# A nanobody against a lipoyl-binding domain

This site on a lipoyl-binding domain-containing protein poses a mixed chemical problem. Methionine, isoleucine and leucine side chains lie near negatively charged glutamates, so a binder meets groups that readily shed water alongside groups that hold it tightly.

Target sequence: MAEEVHAEIVASVLEVLVKKGDAIAAGDTIVLLESMKMEIPVLAEVAGTIGDVSVSVGDVIQAGDLIAVIDD

Starting nanobody sequence: QVQLQESGGGLVQPGGSLRLSCAASGFHDYGNTMYWVRQAPEKGLEWVSTIRDGGGPVYYKDSVKGRFTVSRDNAKNTLYLQMNSLKPEDAAQYYCAALDKTDDSATMYRGQGTQVTVSS

Computed backbone of the complex, before any changes:
């Protein structure tokens, strides 16, 4: 079962901390975003393996955009 | 009009405690994700904590885990940050931020902040 991680807000991507194939635990940071000058991490809410990363450093993303997929 | 108003800051000695409040008003939906962030002098806005929508999981910056606790009072539309075992590096202006979602948009709002000073 795959879990999709979506952006909640308009933001730019400051860092991508995972790559396809990485093991991840709940609470781990997937990306670091910037919105309103605040640095906001996007955290995994389930454990699994990163199956896809859909964003890159410097991207501007919109609410609802796919960030990553976590496979179990 | 959407507003967030922080309060409860002050001067405390190292090891002390403070409880911050963030009162929300004017929101379309109060149940969305909220954050605590902070800014020390000459630094950027640093993430402290996230509380997910619906009173869901709370996540903390590693350096505050075990010392800070976030809670939400839905009857008052107020977010709290209980800060224990305060350290000099916790001194900062603390802001809450919150999403207000409509049918087809999500907007982030941030309050004006409340100052926390930690000194002996």
């Amino acid at each position: 079962m795959a879990e999709e991680v979506h952006a909640e807000i308009v933001a730019s991507v400051l860092e991508v901390l995972v790559k396809k194939g990485d093991a991840i635990a709940a609470g781990d940071t997937i990306v670091l975003l910037e919105s309103m000058k605040m640095e906001i991490p996007v955290l995994a809410e389930v454990a699994g393996t990163i199956g896809d990363v859909s964003v890159s450093v410097g991207d501007v993303i919109q609410a609802g955009d796919l960030i990553a997929v976590i496979d179990d | 009009q959407v507003q967030l108003q922080e309060s409860g800051g002050g001067l405390v000695q190292p090891g002390g405690s403070l409880r911050l409040s963030c009162a929300a008003s004017g929101f379309h939906d109060y149940g969305n994700t909220m954050y605590w962030v902070r800014q020390a002098p000459e630094k950027g806005l640093e993430w402290v904590s996230t509380i997910r929508d619906g009173g869901g999981p709370v996540y903390y910056k590693d350096s505050v885990k075990g010392r800070f606790t976030v809670s939400r009072d839905n009857a008052k539309n107020t977010l709290y940050l209980q800060m224990n075992s305060l350290k000099p590096e916790d001194a900062a202006q603390y802001y809450c931020a919150a999403l207000d979602k409509t049918d087809d948009s999500a907007t982030m709002y941030r309050g004006q902040g409340t100052q926390v000073t930690v000194s002996s």

Every structure and change in binding described here is computed, not measured. Numbering is sequential along each chain, rather than by an antibody scheme, and residues belong to the binder unless assigned to the target. Each mutant is made from and compared with the parent sequence, the best design so far, and its mutations carry forward only if it does better.

## CDR2, CDR3 and their target partners

We begin with p.Arg52Lys/p.Gly54Asp/p.Ser105Gly. Predicted affinity for the target is about the same, so the parent sequence stays. Arg52, in the CDR2 loop, forms salt bridges with target Glu8 and Glu45 and rests against the latter. Lysine, also positive, keeps the bridges without that packing. Positions 54 and 105 make no lasting target contact before or after.

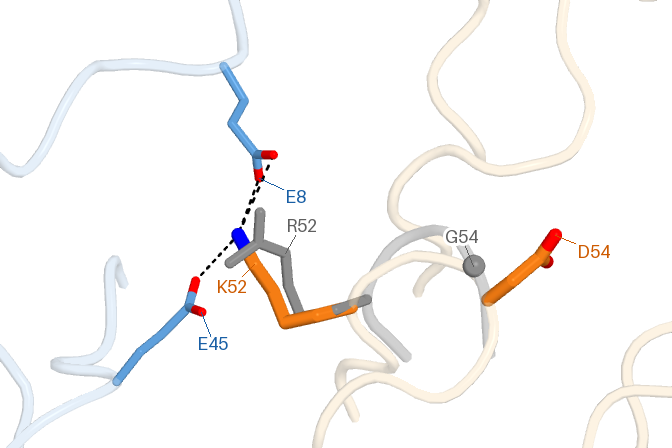
The p.Arg52Lys/p.Gly54Asp mutations, with old side chains in gray, new ones in orange and target Glu8 and Glu45 in blue. Dashes in these pictures mark polar contacts in a single prediction; a bond that most other predictions lack is treated as absent in the text.

In this model, p.Tyr59Leu appears to leave the binder far worse at binding the target. Tyr59 in CDR2 lies against target Gly27 and Leu43, whereas the leucine mutant cannot be placed reliably. A flat ring may cover the backbone exposed at a glycine better than a branched chain can.

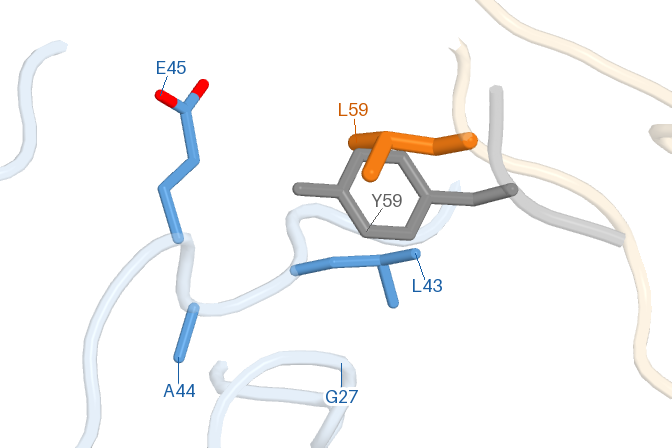
The p.Tyr59Leu mutation with target Gly27, Leu43, Ala44 and Glu45.

The binder carrying p.Pro57Asn/p.Ala97Gly/p.Tyr109Phe falls far short of the parent sequence in predicted binding. Ala97 in CDR3 contacts target Met38, while Pro57 and Tyr109 only graze target Glu45 and Met36, respectively. The mutant has no dependable bound structure. Losing alanine's methyl group could loosen the fit, but the mutations cannot be separated.

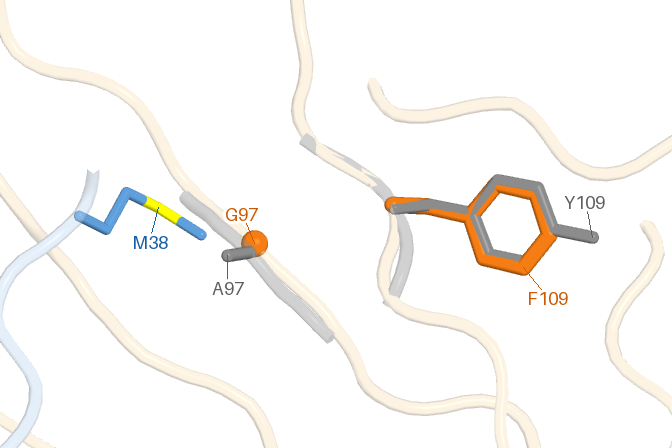
The p.Ala97Gly/p.Tyr109Phe mutations laid onto the parent's pose, with target Met38.

Next is p.Lys101Val. Computed affinity worsens. Lys101 in CDR3 forms a salt bridge with target Glu8, while the short, uncharged valine makes no steady contact. This isolated change suggests that the charge pair contributes even with Arg52 engaging the same glutamate.

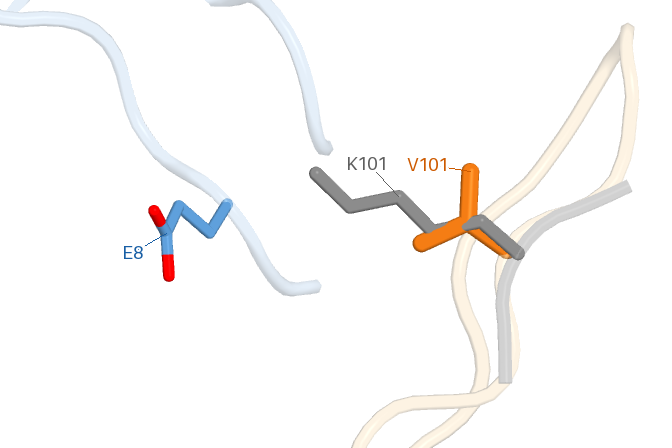
The p.Lys101Val mutation with target Glu8.

## The methionine patch and the glutamates

With p.Asn32Pro/p.Met108Leu, the modelled binder appears better at binding the target, and it becomes the parent sequence. Leu108 in CDR3 touches target Ile9, Met36 and Met38, just as methionine does. Position 32 in CDR1 stays clear of the target, and Thr33 loses its hydrogen bond to target Glu8. Both new residues are less flexible and may lower the cost of ordering the loops, though neither can be credited alone.

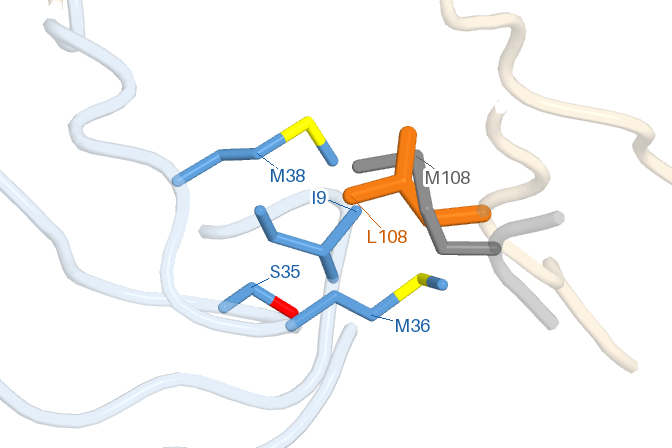
The p.Met108Leu mutation with target Ile9, Ser35, Met36 and Met38.

The mutant carrying p.Asp29Ser/p.Arg52Lys/p.Asp100Phe greatly underperforms the parent sequence in predicted binding. This time Lys52 bridges to target Glu45 but not Glu8. Ala106 gains contact with target Ile9, while Ala97 leaves target Met38 and Arg110 loses its hydrogen bond to the target's Met36 backbone. Positions 29 and 100 remain without steady contacts, but since Lys52 is tolerated in the earlier mutant, an indirect effect from them is plausible.

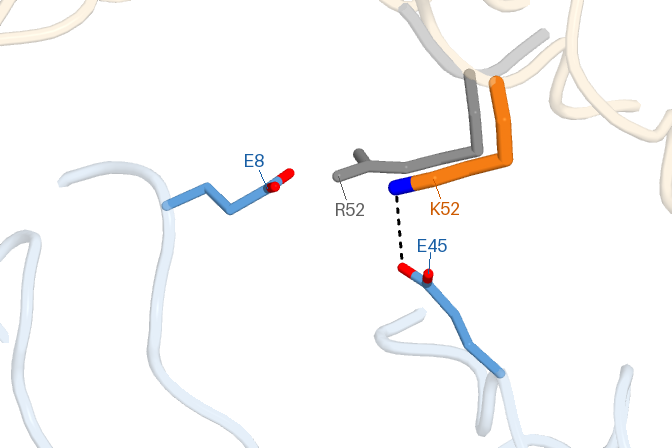
The p.Arg52Lys mutation with target Glu8 and Glu45.

Now take p.Arg52Tyr/p.Ala97Met/p.Lys101His. Expected affinity drops sharply. The positive side chains paired with target Glu8 and Glu45 are replaced, and a much longer one substitutes for alanine beside target Met38. No trustworthy pose emerges, so lost charge and crowding are only possible explanations.

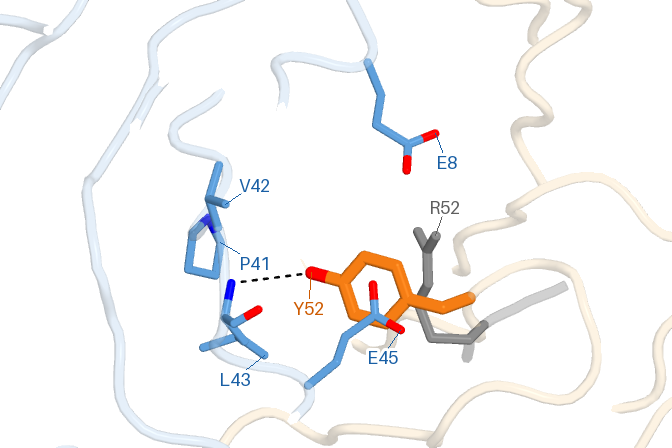
The p.Arg52Tyr mutation with target Glu8, Pro41, Leu43 and Glu45.

In the model, p.Arg52His appears to make binding much weaker. Histidine, shorter and mostly neutral, merely brushes target Glu8 and Glu45 where arginine forms salt bridges. The parent's backbone hydrogen bond between Leu45 and target Glu39 also disappears, as does the bond from Arg110 to target Met36. A long, positive side chain here may help seat the whole binder.

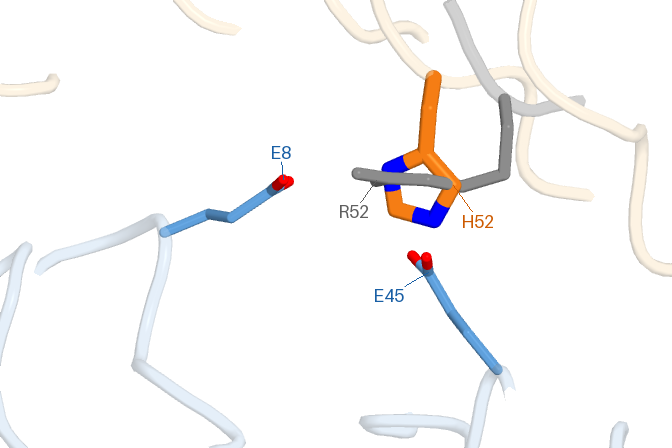
The p.Arg52His mutation with target Glu8 and Glu45.

Carrying p.Tyr35Phe/p.Arg52Lys/p.Lys101His, the binder underperforms the parent sequence in computed binding. Phe35 in CDR1 preserves the contact with target Ile40, and Lys52 keeps the salt bridges. His101, however, no longer pairs with target Glu8, and Leu45 loses its bond to target Glu39. The result echoes valine at 101, without isolating that position.

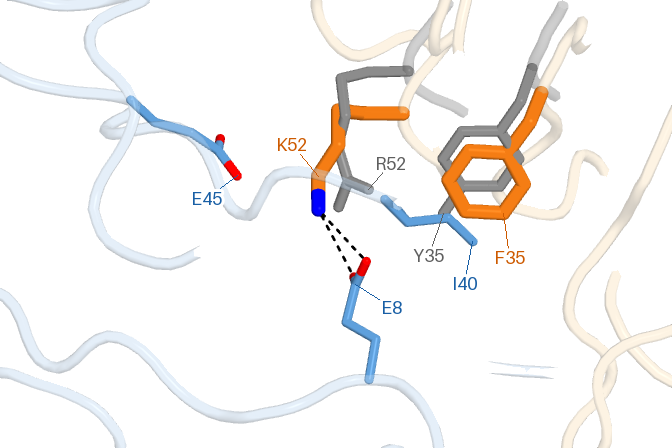
The p.Tyr35Phe/p.Arg52Lys mutations with target Glu8, Ile40 and Glu45.

## The loops around the rim

Consider p.Ala106Asn. Predicted affinity improves, and the mutation joins the parent sequence. Alanine in this CDR3 position scarcely reaches target Glu8, whereas asparagine hydrogen-bonds to that residue's backbone. Its short amide side chain seems well placed to satisfy a polar group that a methyl cannot.

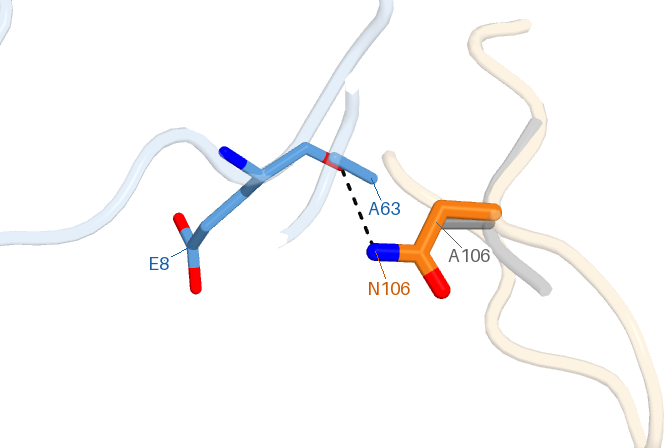
The p.Ala106Asn mutation with target Glu8 and Ala63.

As modelled, p.Arg52Gly/p.Tyr59Asp leaves the binder far worse at binding the target. Glycine removes the side chain that bridges target Glu8 and Glu45, and aspartate replaces the ring on target Gly27 and Leu43. The complex is too uncertain to interpret, though adding negative charge near glutamates is probably unfavorable.

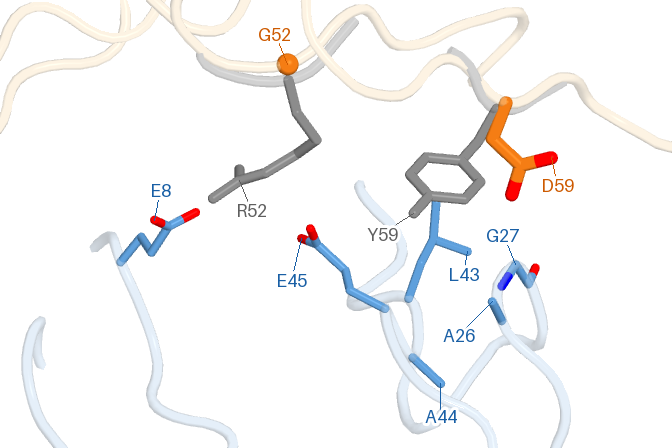
The p.Arg52Gly/p.Tyr59Asp mutations laid onto the parent's pose, with target Glu8, Gly27, Leu43 and Glu45.

The binder bearing p.Asp29Ser/p.Gly31Asn/p.Thr107Asn outperforms the parent sequence in predicted binding and replaces it. Positions 29 and 31 in CDR1 and 107 in CDR3 have no persistent target contact before or after. The contacts do not explain this gain.

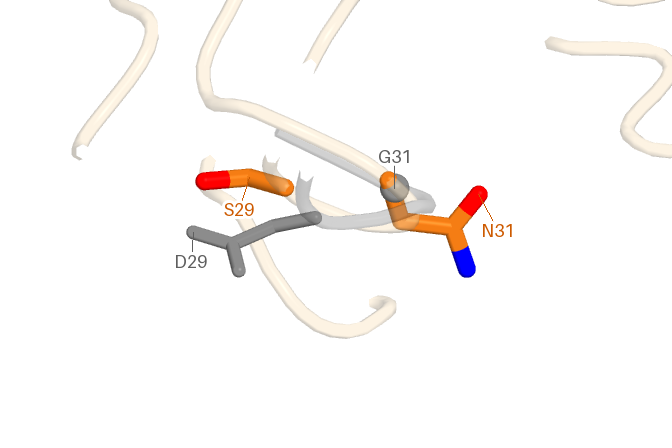
The p.Asp29Ser/p.Gly31Asn mutations, with no target residue near enough to draw.

## The nonpolar surface and its borders

We turn to p.Tyr59Phe/p.Leu108Phe. Computed affinity worsens greatly. Each phenylalanine keeps the old contacts, with Phe59 adding target Glu45 and Phe108 adding target Ser35 and Ile40. More contact need not mean a better fit: the ring at 108 may be too bulky, or the hydroxyl at 59 may matter.

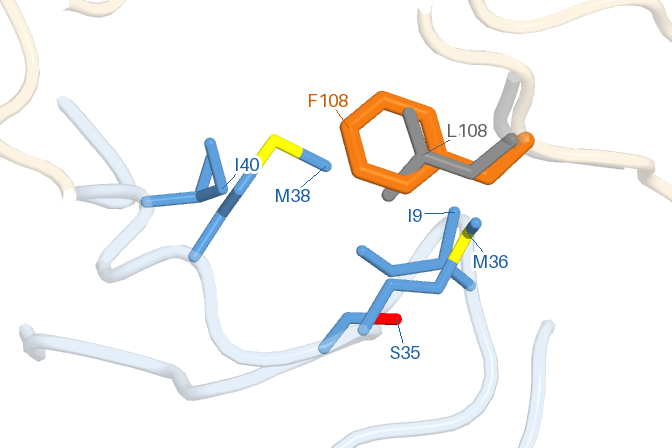
The p.Leu108Phe mutation with target Ile9, Ser35, Met36, Met38 and Ile40.

In this model, p.Tyr59Lys appears to weaken binding severely. The ring against target Gly27 and Leu43 is gone, and no convincing bound arrangement is found. As with leucine, the missing flat surface is a likely cause, and positive charge seems no substitute despite nearby acidic groups.

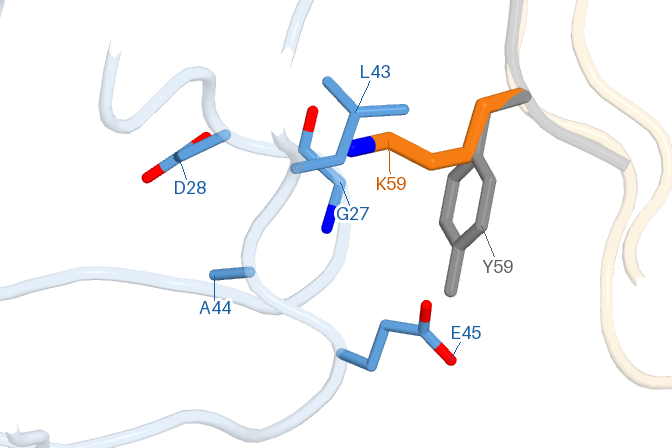
The p.Tyr59Lys mutation laid onto the parent's pose, with target Gly27, Asp28, Leu43 and Glu45.

With p.Leu99Pro/p.Asn106Val, the binder trails far behind the parent sequence in predicted binding. Leu99 in CDR3 touches target Glu8 and Ile9, but proline retains only the latter. Val106 trades the bond to target Glu8 for packing against target Ile9 and Ala63 and a backbone hydrogen bond with target Val10. Thr33 regains its bond to target Glu8, Lys101 loses its salt bridge, and Leu108 shifts from target Met36 to target Ser35 and Ile40. Together these changes suggest an unfavorable rearrangement of CDR3.

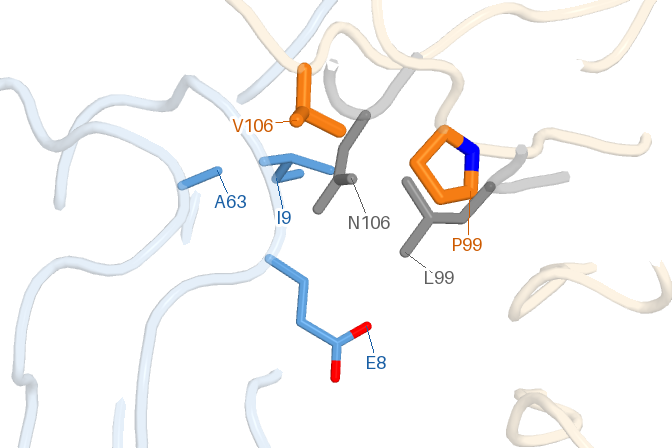
The p.Leu99Pro/p.Asn106Val mutations with target Glu8, Ile9 and Ala63.

Next comes p.Asn106Lys. Expected affinity falls steeply. Lysine gives up the hydrogen bond to the target's Glu8 backbone and leans on target Ala63, while Leu108 exchanges target Met36 for target Ile40. Hydrogen-bond geometry apparently matters more here than positive charge.

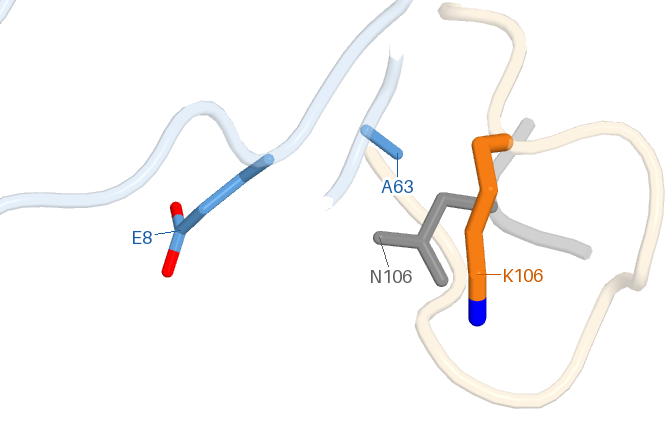
The p.Asn106Lys mutation with target Glu8 and Ala63.

The model suggests that p.Leu99Lys/p.Leu108Tyr leaves the binder much worse at binding the target. Between them, the leucines cover target Glu8, Ile9, Met36 and Met38, but the mutant's placement is unresolved. Burying a charge and a large polar ring on this mostly oily surface could be costly.

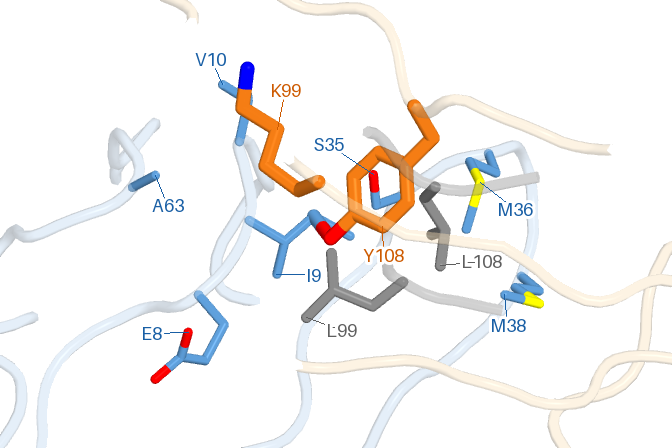
The p.Leu99Lys/p.Leu108Tyr mutations with target Glu8, Ile9, Met36 and Met38.

The binder carrying p.Tyr35Thr underperforms the parent sequence in computed binding by a wide margin. Tyr35 rests on target Ile40, and with threonine there is no reliable pose. Since phenylalanine preserves that contact, threonine may simply be too short.

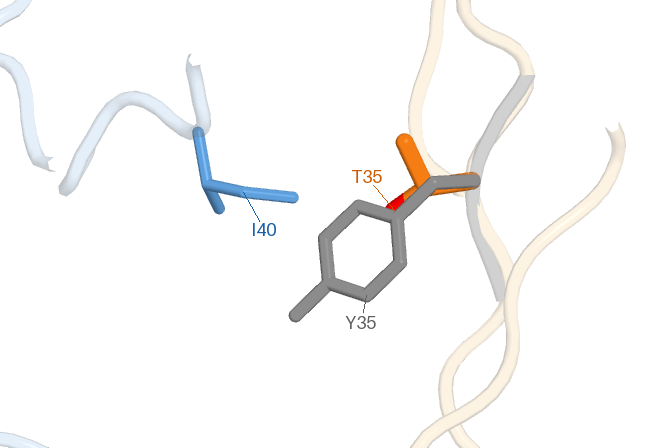
The p.Tyr35Thr mutation laid onto the parent's pose, with target Ile40.

Now consider p.Arg52Glu/p.Tyr109Trp. Predicted affinity is far lower. Glutamate reverses the charge facing target Glu8 and Glu45, and tryptophan enlarges a residue that only skims target Met36. Repulsion is a reasonable inference, though the mutant yields no credible complex to inspect.

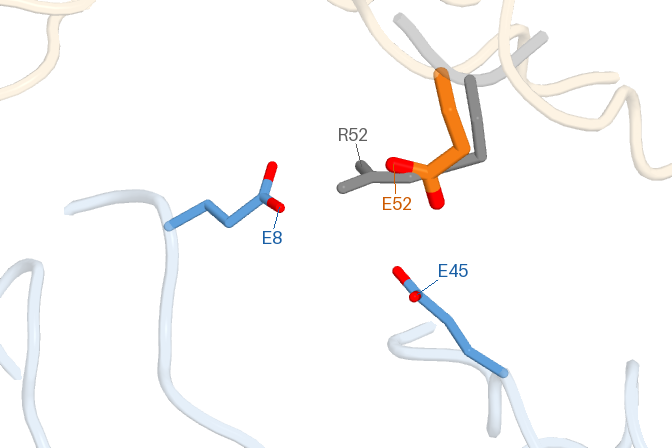
The p.Arg52Glu mutation with target Glu8 and Glu45.

## The whole interface

The best design carries p.Asp29Ser/p.Gly31Asn/p.Asn32Pro/p.Ala106Asn/p.Thr107Asn/p.Met108Leu. It is predicted to bind far better than the starting nanobody, and its interface is modelled with confidence.

Final sequence: QVQLQESGGGLVQPGGSLRLSCAASGFHSYNPTMYWVRQAPEKGLEWVSTIRDGGGPVYYKDSVKGRFTVSRDNAKNTLYLQMNSLKPEDAAQYYCAALDKTDDSNNLYRGQGTQVTVSS

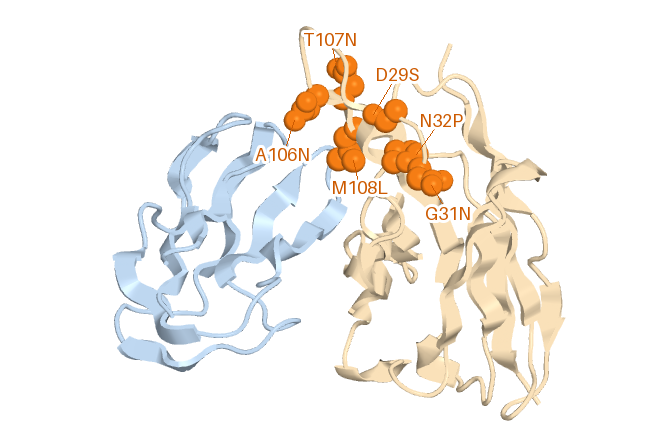
The final complex, with the target pale blue, the binder pale orange and side chains that differ from the start as orange spheres.

The predictions favor long, positive side chains opposite the glutamates: Arg52 for target Glu8 and Glu45, with lysine sometimes tolerated, and Lys101 for target Glu8. They also favor a short amide, Asn106, at the target's Glu8 backbone.

On the nonpolar surface, they favor aromatic rings at Tyr35 and Tyr59, leucines at 99 and 108, and the small Ala97. The framework, never mutated here, completes the modelled interface: Val37, Leu45 and Arg110 surround target Met38, Trp47 covers target Pro41 and Leu43, and Leu45 and Arg110 hydrogen-bond to the target backbone.

The predictions argue against removing positive charge at 52 or 101, losing the rings at 35 or 59, and placing lysine at 106. Less directly, because these changes come only in combinations, they also discourage resizing Ala97, putting proline or lysine at 99, and fitting an aromatic ring at 108.